The starting design is an antibody Fv directed at a carrier domain-containing protein.

Target sequence: MPENAELRKVADFLATQPAAAEVTYDDLTRAKTREELGISSLNMILILVNYLKEHTGGTVALKPEWVSRLNDVEGILSVFREIDRESRTAASA

Starting design: VH: EVQLVESGGGLVQPGGSLRLSCAASGFTFKYSFMHWVRQAPGKGLEWVARINVAVGSTRYADSVKGRFTISADTSKNTAYLQMNSLRAEDTAVYYCARVGYDGGGGYRDFAYWGQGTLVTVSS VL: DIQMTQSPSSLSASVGDRVTITCRASQDLNEGLRKYLAWYQQKPGKAPKLLIYWASTLQSGVPSRFSGSGSGTDFTLTISSLQPEDFATYYCQQGQDGRSTFGQGTKVEIK

In silico complex, binder last:
């Protein structure tokens, strides 16, 4: 089976983050929860803030609703996906 | 208090097998990344393998890939290193080690180590 | 993999001396905002002890006489005033790309 491009992108970003540096693509394919990745809820929020800075240049603000979605891998992926979508919209305006 | 205790070392012939254990306490073992690092007599340190205990994903050094298997049993808070097809160059003290999950260390370095267990591969 | 070369392989020093150990990586160790370079102390028959991580950050409980510096391929561990308990072997370690490699070690002996 080919690699999931979304998971690869997230894995590559997490590898740059101190609190997630051990997380690999294989970990992401197997884990259901954030805790199974070894990432605390606070550190996941900080990782998300860094993603916003790096990938949107600060044009997309952190939304409080995202915090409740960071407890499982599918939620984390959905938040990253939403940020990417909003970044494209902001750049088009 | 974090404690890591290795066991299972001993004398084994070339081509033989041996299983090492690392009993863990003082932290949430299920959500940990556990590592094995070895040191040949009079030599430096060499990383060997790691496992994400929660999901069972693994990584290996090229020198041991295909011969060694890292695993974990959460019901016993224990990590294992199954070593097959042993060679003289596998002779070393084997340490289990853990990176900081809760902010100890820099997340890619080993803040916690066991005492080590000696494996001797000799005819 | 990234080769880590320490210098010197051994040195003799007296209590109170300033000691400097260097570590050179075969590739640039910058990864994002972090330099994944660590230093360990190891005494005979004991496991290594983490001293410094991210090149210059002191591990909790490590005396302030230990310091780390450097970037790119060249890194330094300094002991500002050597103490009797500091006679040991020191290792650098890189963690770039999630794969660890260690230097060959530097033995610090009493003169």

All structures and binding outcomes described here are computed, not measured. Numbering is sequential along each chain, and antibody residues are labelled heavy or light.

The heavy chain makes most of the contacts, against a largely acidic surface. Heavy Phe33, His35, Arg50 and Val99 surround target Glu22, while heavy Arg50, Asn52 and Ser57 converge on target Asp27. Heavy Tyr31, Ala54 and Val55 cover target Glu36. Target Pro18, in a loop, lies against heavy Tyr107, light Arg34 and light Trp54. This design is the first lead.

## Variant 1: heavy Ser57

Once heavy Ser57 to Asn is in the sequence, predicted affinity is lower. This CDR-H2 serine rests against target Asp26 and Arg30 and hydrogen-bonds to Asp27. Asparagine is also polar but may be too large for that spot, although the variant cannot be placed reliably enough to tell.

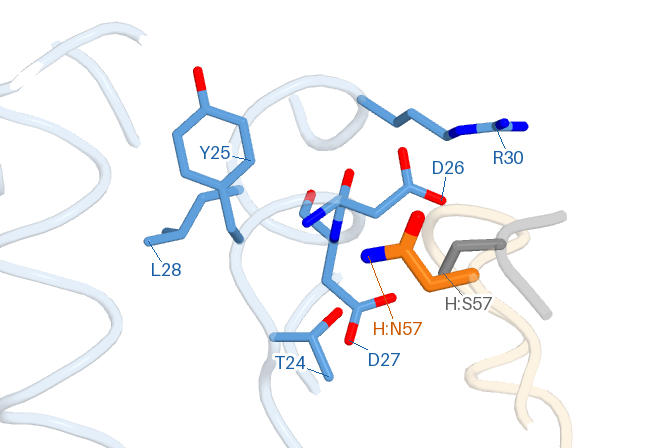
Heavy Ser57 to Asn is overlaid on the earlier pose, with the old side chain gray, the new one orange and target residues, including Asp26, Asp27 and Arg30, blue. Only one of the repeated predictions is pictured each time, with dashes for its possible hydrogen bonds; the text follows the consensus of the predictions, so the two can differ.

## Variant 2: heavy Arg50

Assuming the binder acquires heavy Arg50 to Asn, the complex is expected to be far less stable. From CDR-H2, the arginine forms a salt bridge with target Asp27 and a hydrogen bond to the Glu22 backbone. The variant's binding geometry is uncertain, but a short, neutral amide probably replaces neither the reach nor the charge.

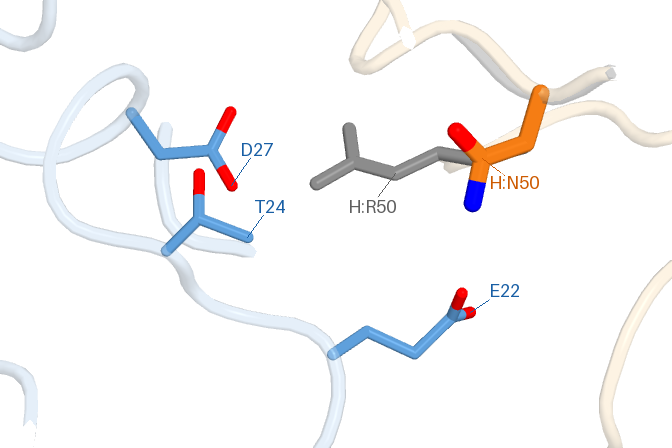
Heavy Arg50 to Asn is overlaid on the earlier pose near target Glu22, Thr24 and Asp27.

## Variant 3: heavy Asn52 and Tyr107

Following heavy Asn52 to Leu and heavy Tyr107 to Arg, the antibody is predicted to bind much less tightly. Heavy Asn52 hydrogen-bonds to target Asp27 and the Glu36 backbone, which a leucine side chain cannot do. Heavy Tyr107, in CDR-H3, covers target Pro18 and Ala19, a nonpolar patch that may suit arginine poorly. No dependable structure emerges, and the two effects cannot be separated.

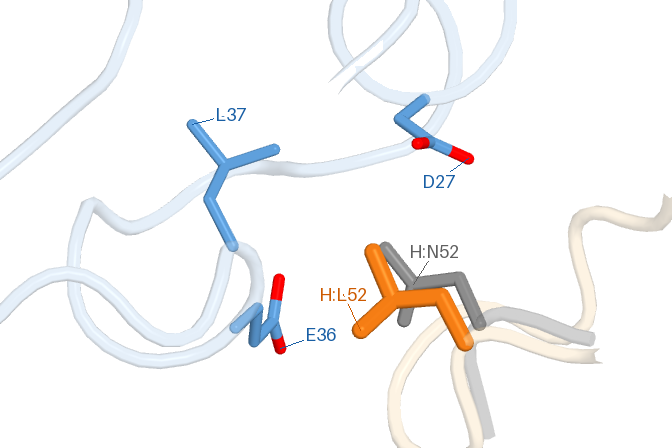
Heavy Asn52 to Leu is shown with target Asp27, Glu36 and Leu37.

## Variant 4: heavy Phe33 and light Trp54

Together, heavy Phe33 to Leu and light Trp54 to Leu push predicted binding sharply downward. In the current lead, the CDR-H1 phenylalanine lies against target Glu22 and Leu37, and the CDR-L2 tryptophan against Pro18. Both mutations remove a broad aromatic face, which may loosen the packing, but the new contacts are unresolved.

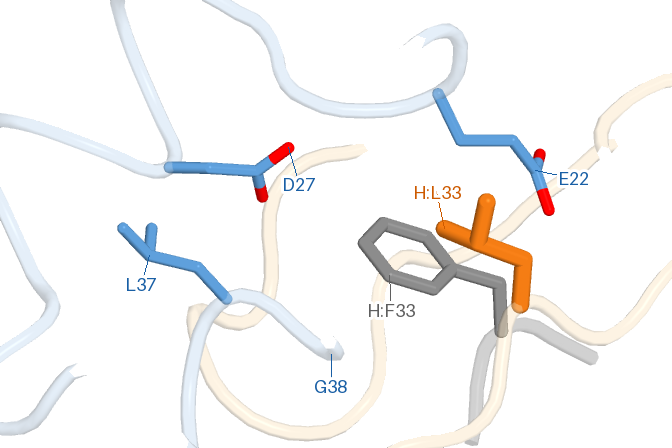
Heavy Phe33 to Leu is overlaid on the earlier pose near target Glu22 and Leu37.

## Variant 5: heavy Ala54

With heavy Ala54 to Asn in the sequence, computed affinity is much lower. The CDR-H2 alanine sits against Glu36 on a target helix. The variant has no well-defined placement, so crowding by the larger, polar side chain is only a plausible explanation.

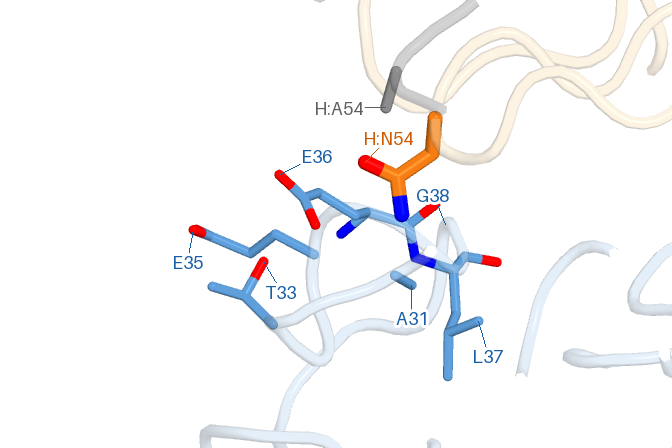
Heavy Ala54 to Asn is overlaid on the earlier pose near target Glu35, Glu36 and Leu37.

## Variant 6: heavy Phe33

If the binder acquires heavy Phe33 to Leu alone, the modelled complex is far less stable. The antibody fails to dock convincingly even with light Trp54 intact. This mutation could therefore account for variant 4 by itself, and hydrophobicity without a ring seems insufficient against target Glu22 and Leu37.

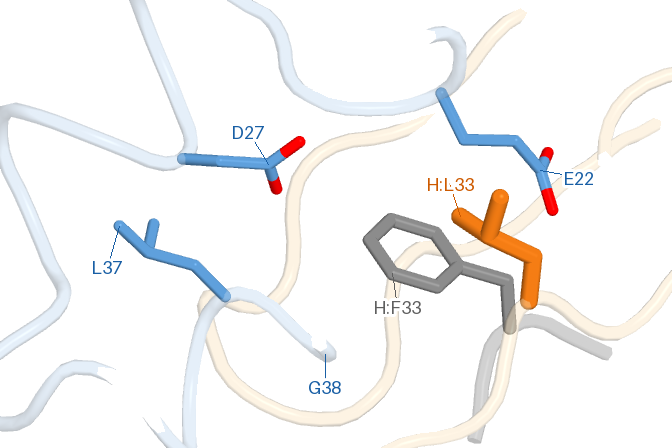
Heavy Phe33 to Leu is overlaid on the earlier pose among target Glu22, Asp27, Leu37 and Gly38.

## Variant 7: heavy Phe33

Following heavy Phe33 to Lys, binding is expected to be much weaker. Lysine could in principle pair with target Glu22, but no trustworthy arrangement is found. As with leucine, the likely cost is the loss of a flat, rigid packing surface.

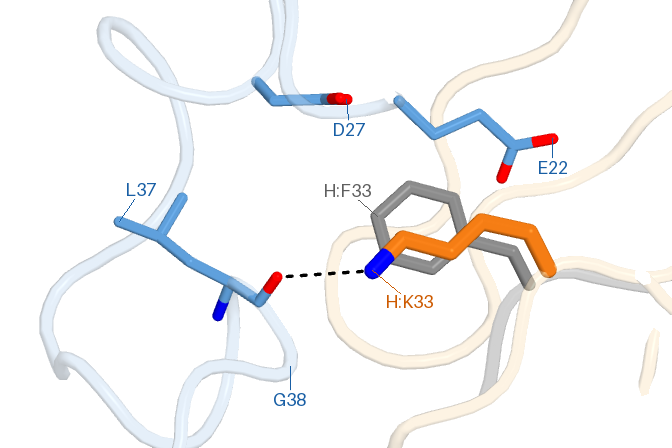
Heavy Phe33 to Lys is shown with target Glu22, Asp27 and Leu37.

## Variant 8: heavy Ser57

Heavy Ser57 to Gly drives computed binding steeply downward. Glycine removes the hydroxyl available to target Asp27 and may make CDR-H2 more flexible, though the variant's contacts are unclear. Taken with the asparagine result, this suggests a need for a side chain both small and polar.

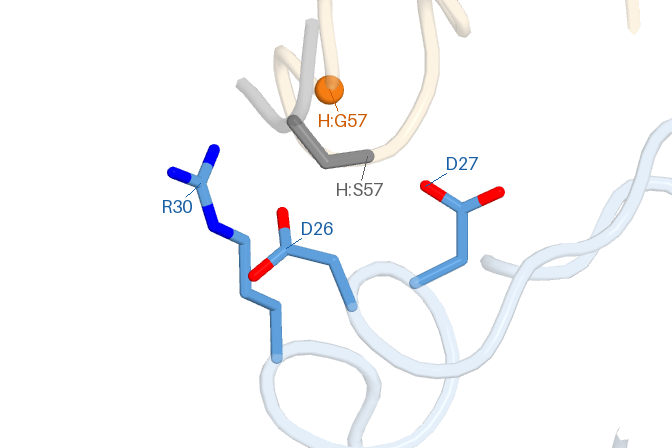
Heavy Ser57 to Gly is shown with target Asp26, Asp27 and Arg30.

## Variant 9: heavy Gly104

Once heavy Gly104 to Leu is in place, predicted affinity is much higher, and the variant becomes the current lead. Neither residue makes a persistent target contact from this CDR-H3 position, but heavy Arg50 gains a salt bridge with target Glu22. The benefit appears indirect, perhaps because leucine restricts a glycine-rich loop to a favorable shape.

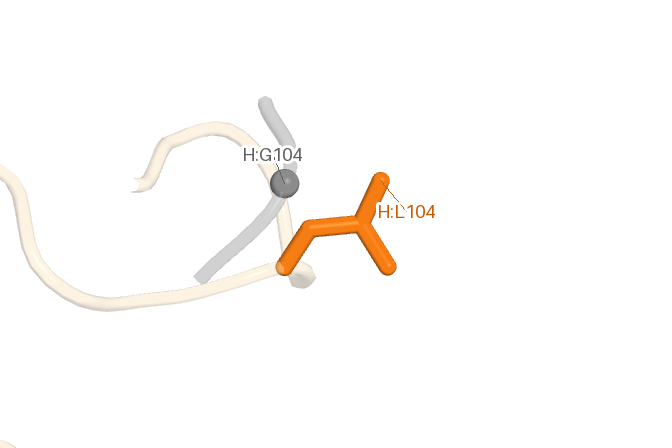
Heavy Gly104 to Leu is shown with no target residue close enough to draw.

## Variant 10: heavy Leu104 and light Glu31

Assuming the binder takes on heavy Leu104 to Val and light Glu31 to Asp, the complex is predicted to be far less stable. Heavy position 104 still lacks a steady contact, and the shorter aspartate in CDR-L1 gives up a glancing one with target Ala15 and Thr16. Elsewhere, salt bridges from heavy Arg50 to target Glu22 and from heavy Arg59 to target Asp26 disappear, as does a hydrogen bond from light Tyr36 to the target Ala15 backbone. This suggests a wider shift that either mutation could cause.

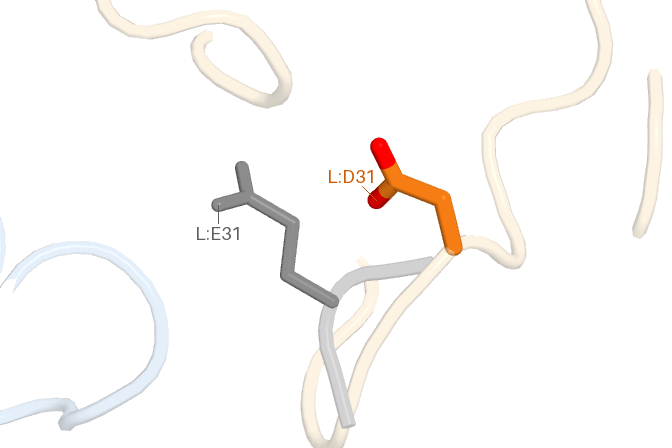
Light Glu31 to Asp is shown with the old binder overlaid on the new pose and no target residue close enough to draw.

## Variant 11: heavy Phe33 and Gly56

After heavy Phe33 to His and heavy Gly56 to Val, the antibody is expected to bind far less tightly. Histidine offers target Glu22 and Leu37 a smaller, more polar ring. The glycine only grazes target Arg30, but a branched valine might strain CDR-H2. The binding mode is uncertain, and neither mutation can be singled out.

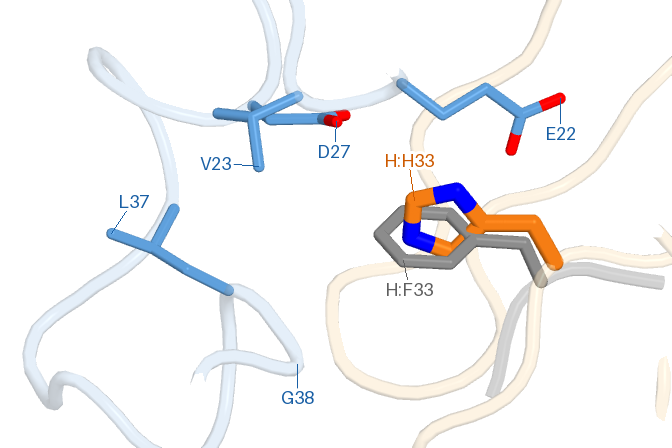
Heavy Phe33 to His is shown with target Glu22, Asp27 and Leu37.

## Variant 12: heavy Phe33 and light Arg34

Heavy Phe33 to Tyr and light Arg34 to Tyr push predicted binding upward, and both join the current lead. Heavy Tyr33 keeps the packing against target Glu22 and Leu37 and adds a hydrogen bond to the Leu37 backbone. Light Tyr34, in CDR-L1, takes over the contact with target Pro18, and aromatic rings generally pack well on proline. Light Glu31 also settles against target Thr16, while hydrogen bonds from heavy Asn52 to target Asp27 and from light Tyr36 to target Ala15 are lost. Either tyrosine, or both, could supply the gain.

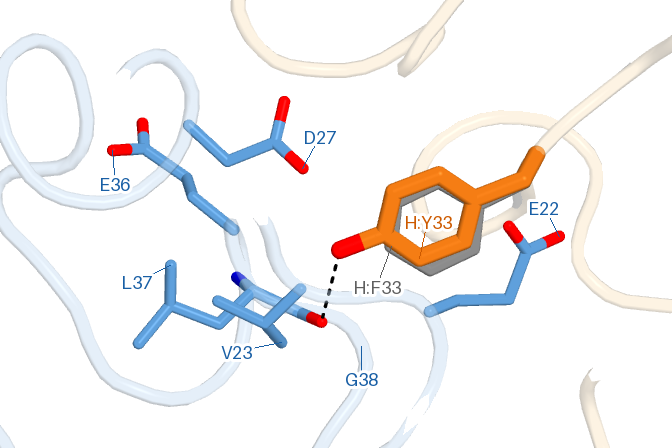
Heavy Phe33 to Tyr is shown with target Glu22, Glu36 and Leu37.

## Variant 13: heavy Arg108

Once heavy Arg108 to Asn is introduced, modelled affinity is much lower. In the current lead, this CDR-H3 arginine lies against target Ala21 and hydrogen-bonds to its backbone. Asparagine may be too short to do the same, though no reliable structure confirms this.

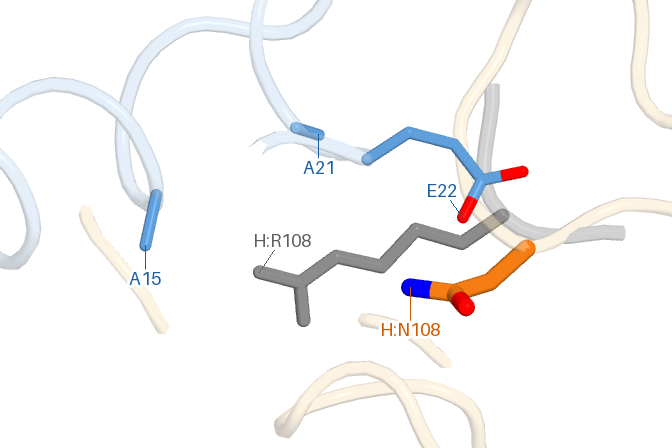
Heavy Arg108 to Asn is overlaid on the earlier pose near target Ala15, Ala21 and Glu22.

## Variant 14: light Glu31

If the binder acquires light Glu31 to Arg, the complex is predicted to be more stable, and the mutation is carried forward. Arginine only brushes target Ala15 and Thr16, where glutamate packs, so the local contacts do not explain the gain. In CDR-H3, heavy Leu104 now meets target Leu42, the heavy Gly103 backbone hydrogen-bonds to target Asn43, and heavy Tyr107 forms a backbone-to-backbone hydrogen bond with target Pro18. Heavy Arg108 loses its hold on target Ala21. The charge reversal may suit the acidic surface and let CDR-H3 settle differently.

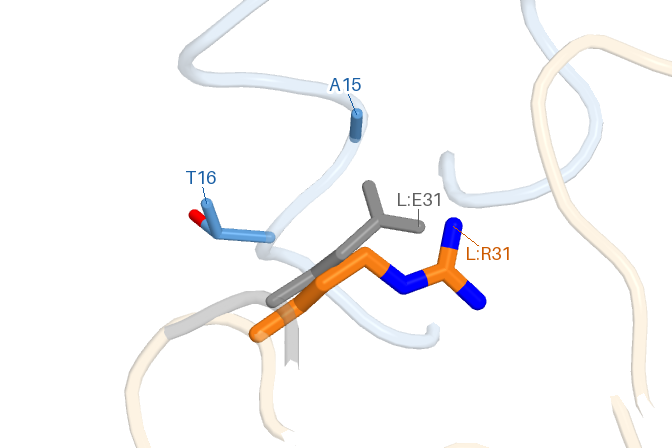
Light Glu31 to Arg is shown with target Ala15 and Thr16.

## Variant 15: heavy Arg59

Following heavy Arg59 to Asn, the antibody is expected to bind about as tightly as the current lead, which is retained. The CDR-H2 arginine rests on target Thr24 and forms a salt bridge with Asp26, whereas asparagine merely skims Thr24. That bridge seems to contribute little, possibly because water competes for both charges.

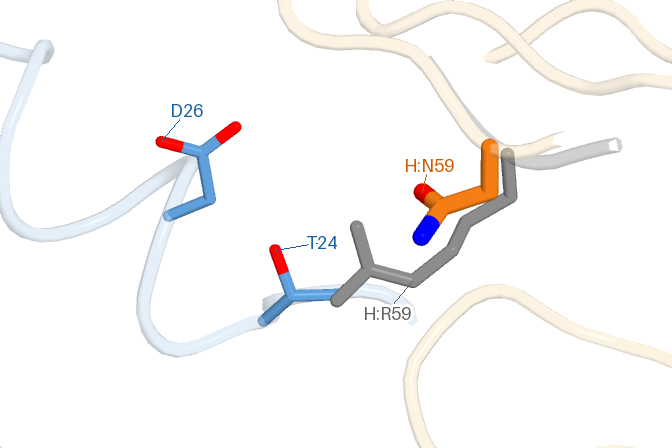
Heavy Arg59 to Asn is shown with target Thr24 and Asp26.

## Final design and target preferences

The best design carries heavy Phe33 to Tyr, heavy Gly104 to Leu, light Glu31 to Arg and light Arg34 to Tyr. Its interface is modelled with confidence, and its predicted binding is far better than that of the starting design.

Final sequence: VH: EVQLVESGGGLVQPGGSLRLSCAASGFTFKYSYMHWVRQAPGKGLEWVARINVAVGSTRYADSVKGRFTISADTSKNTAYLQMNSLRAEDTAVYYCARVGYDGLGGYRDFAYWGQGTLVTVSS VL: DIQMTQSPSSLSASVGDRVTITCRASQDLNRGLYKYLAWYQQKPGKAPKLLIYWASTLQSGVPSRFSGSGSGTDFTLTISSLQPEDFATYYCQQGQDGRSTFGQGTKVEIK

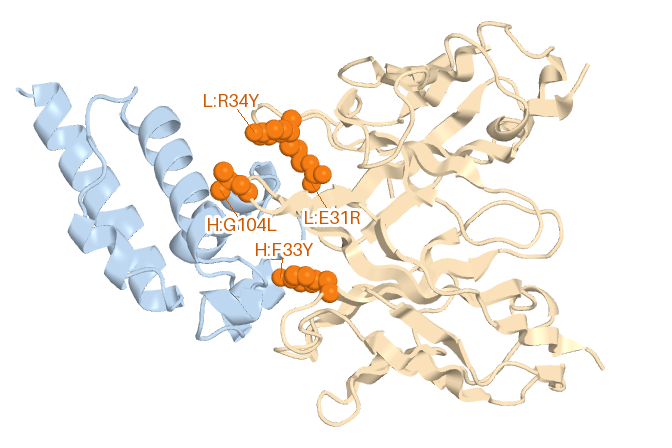
The final complex is shown with the target pale blue, the binder pale orange and the mutated side chains as orange spheres.

The predictions favor a heavy-chain core built around target Glu22, Asp27, Glu36 and Leu37. It calls for a long, positive arginine at heavy 50, a small alanine at heavy 54, a small polar serine at heavy 57, and phenylalanine or tyrosine at heavy 33. Tyrosine there, paired with tyrosine at light 34 against target Pro18, fares best. Around this core, they favor leucine at heavy 104, which ends up against target Leu42 and Leu46, and arginine at light 31 and heavy 108, although neither arginine makes a firm final contact. Heavy 59 tolerates the loss of its salt bridge.

They argue against leucine or lysine at heavy 33, asparagine at heavy 50, 54, 57 or 108, and glycine at heavy 57. Keeping heavy Asn52, Gly56 and Tyr107 and light Trp54 is prudent, but the evidence for each comes only from paired mutations.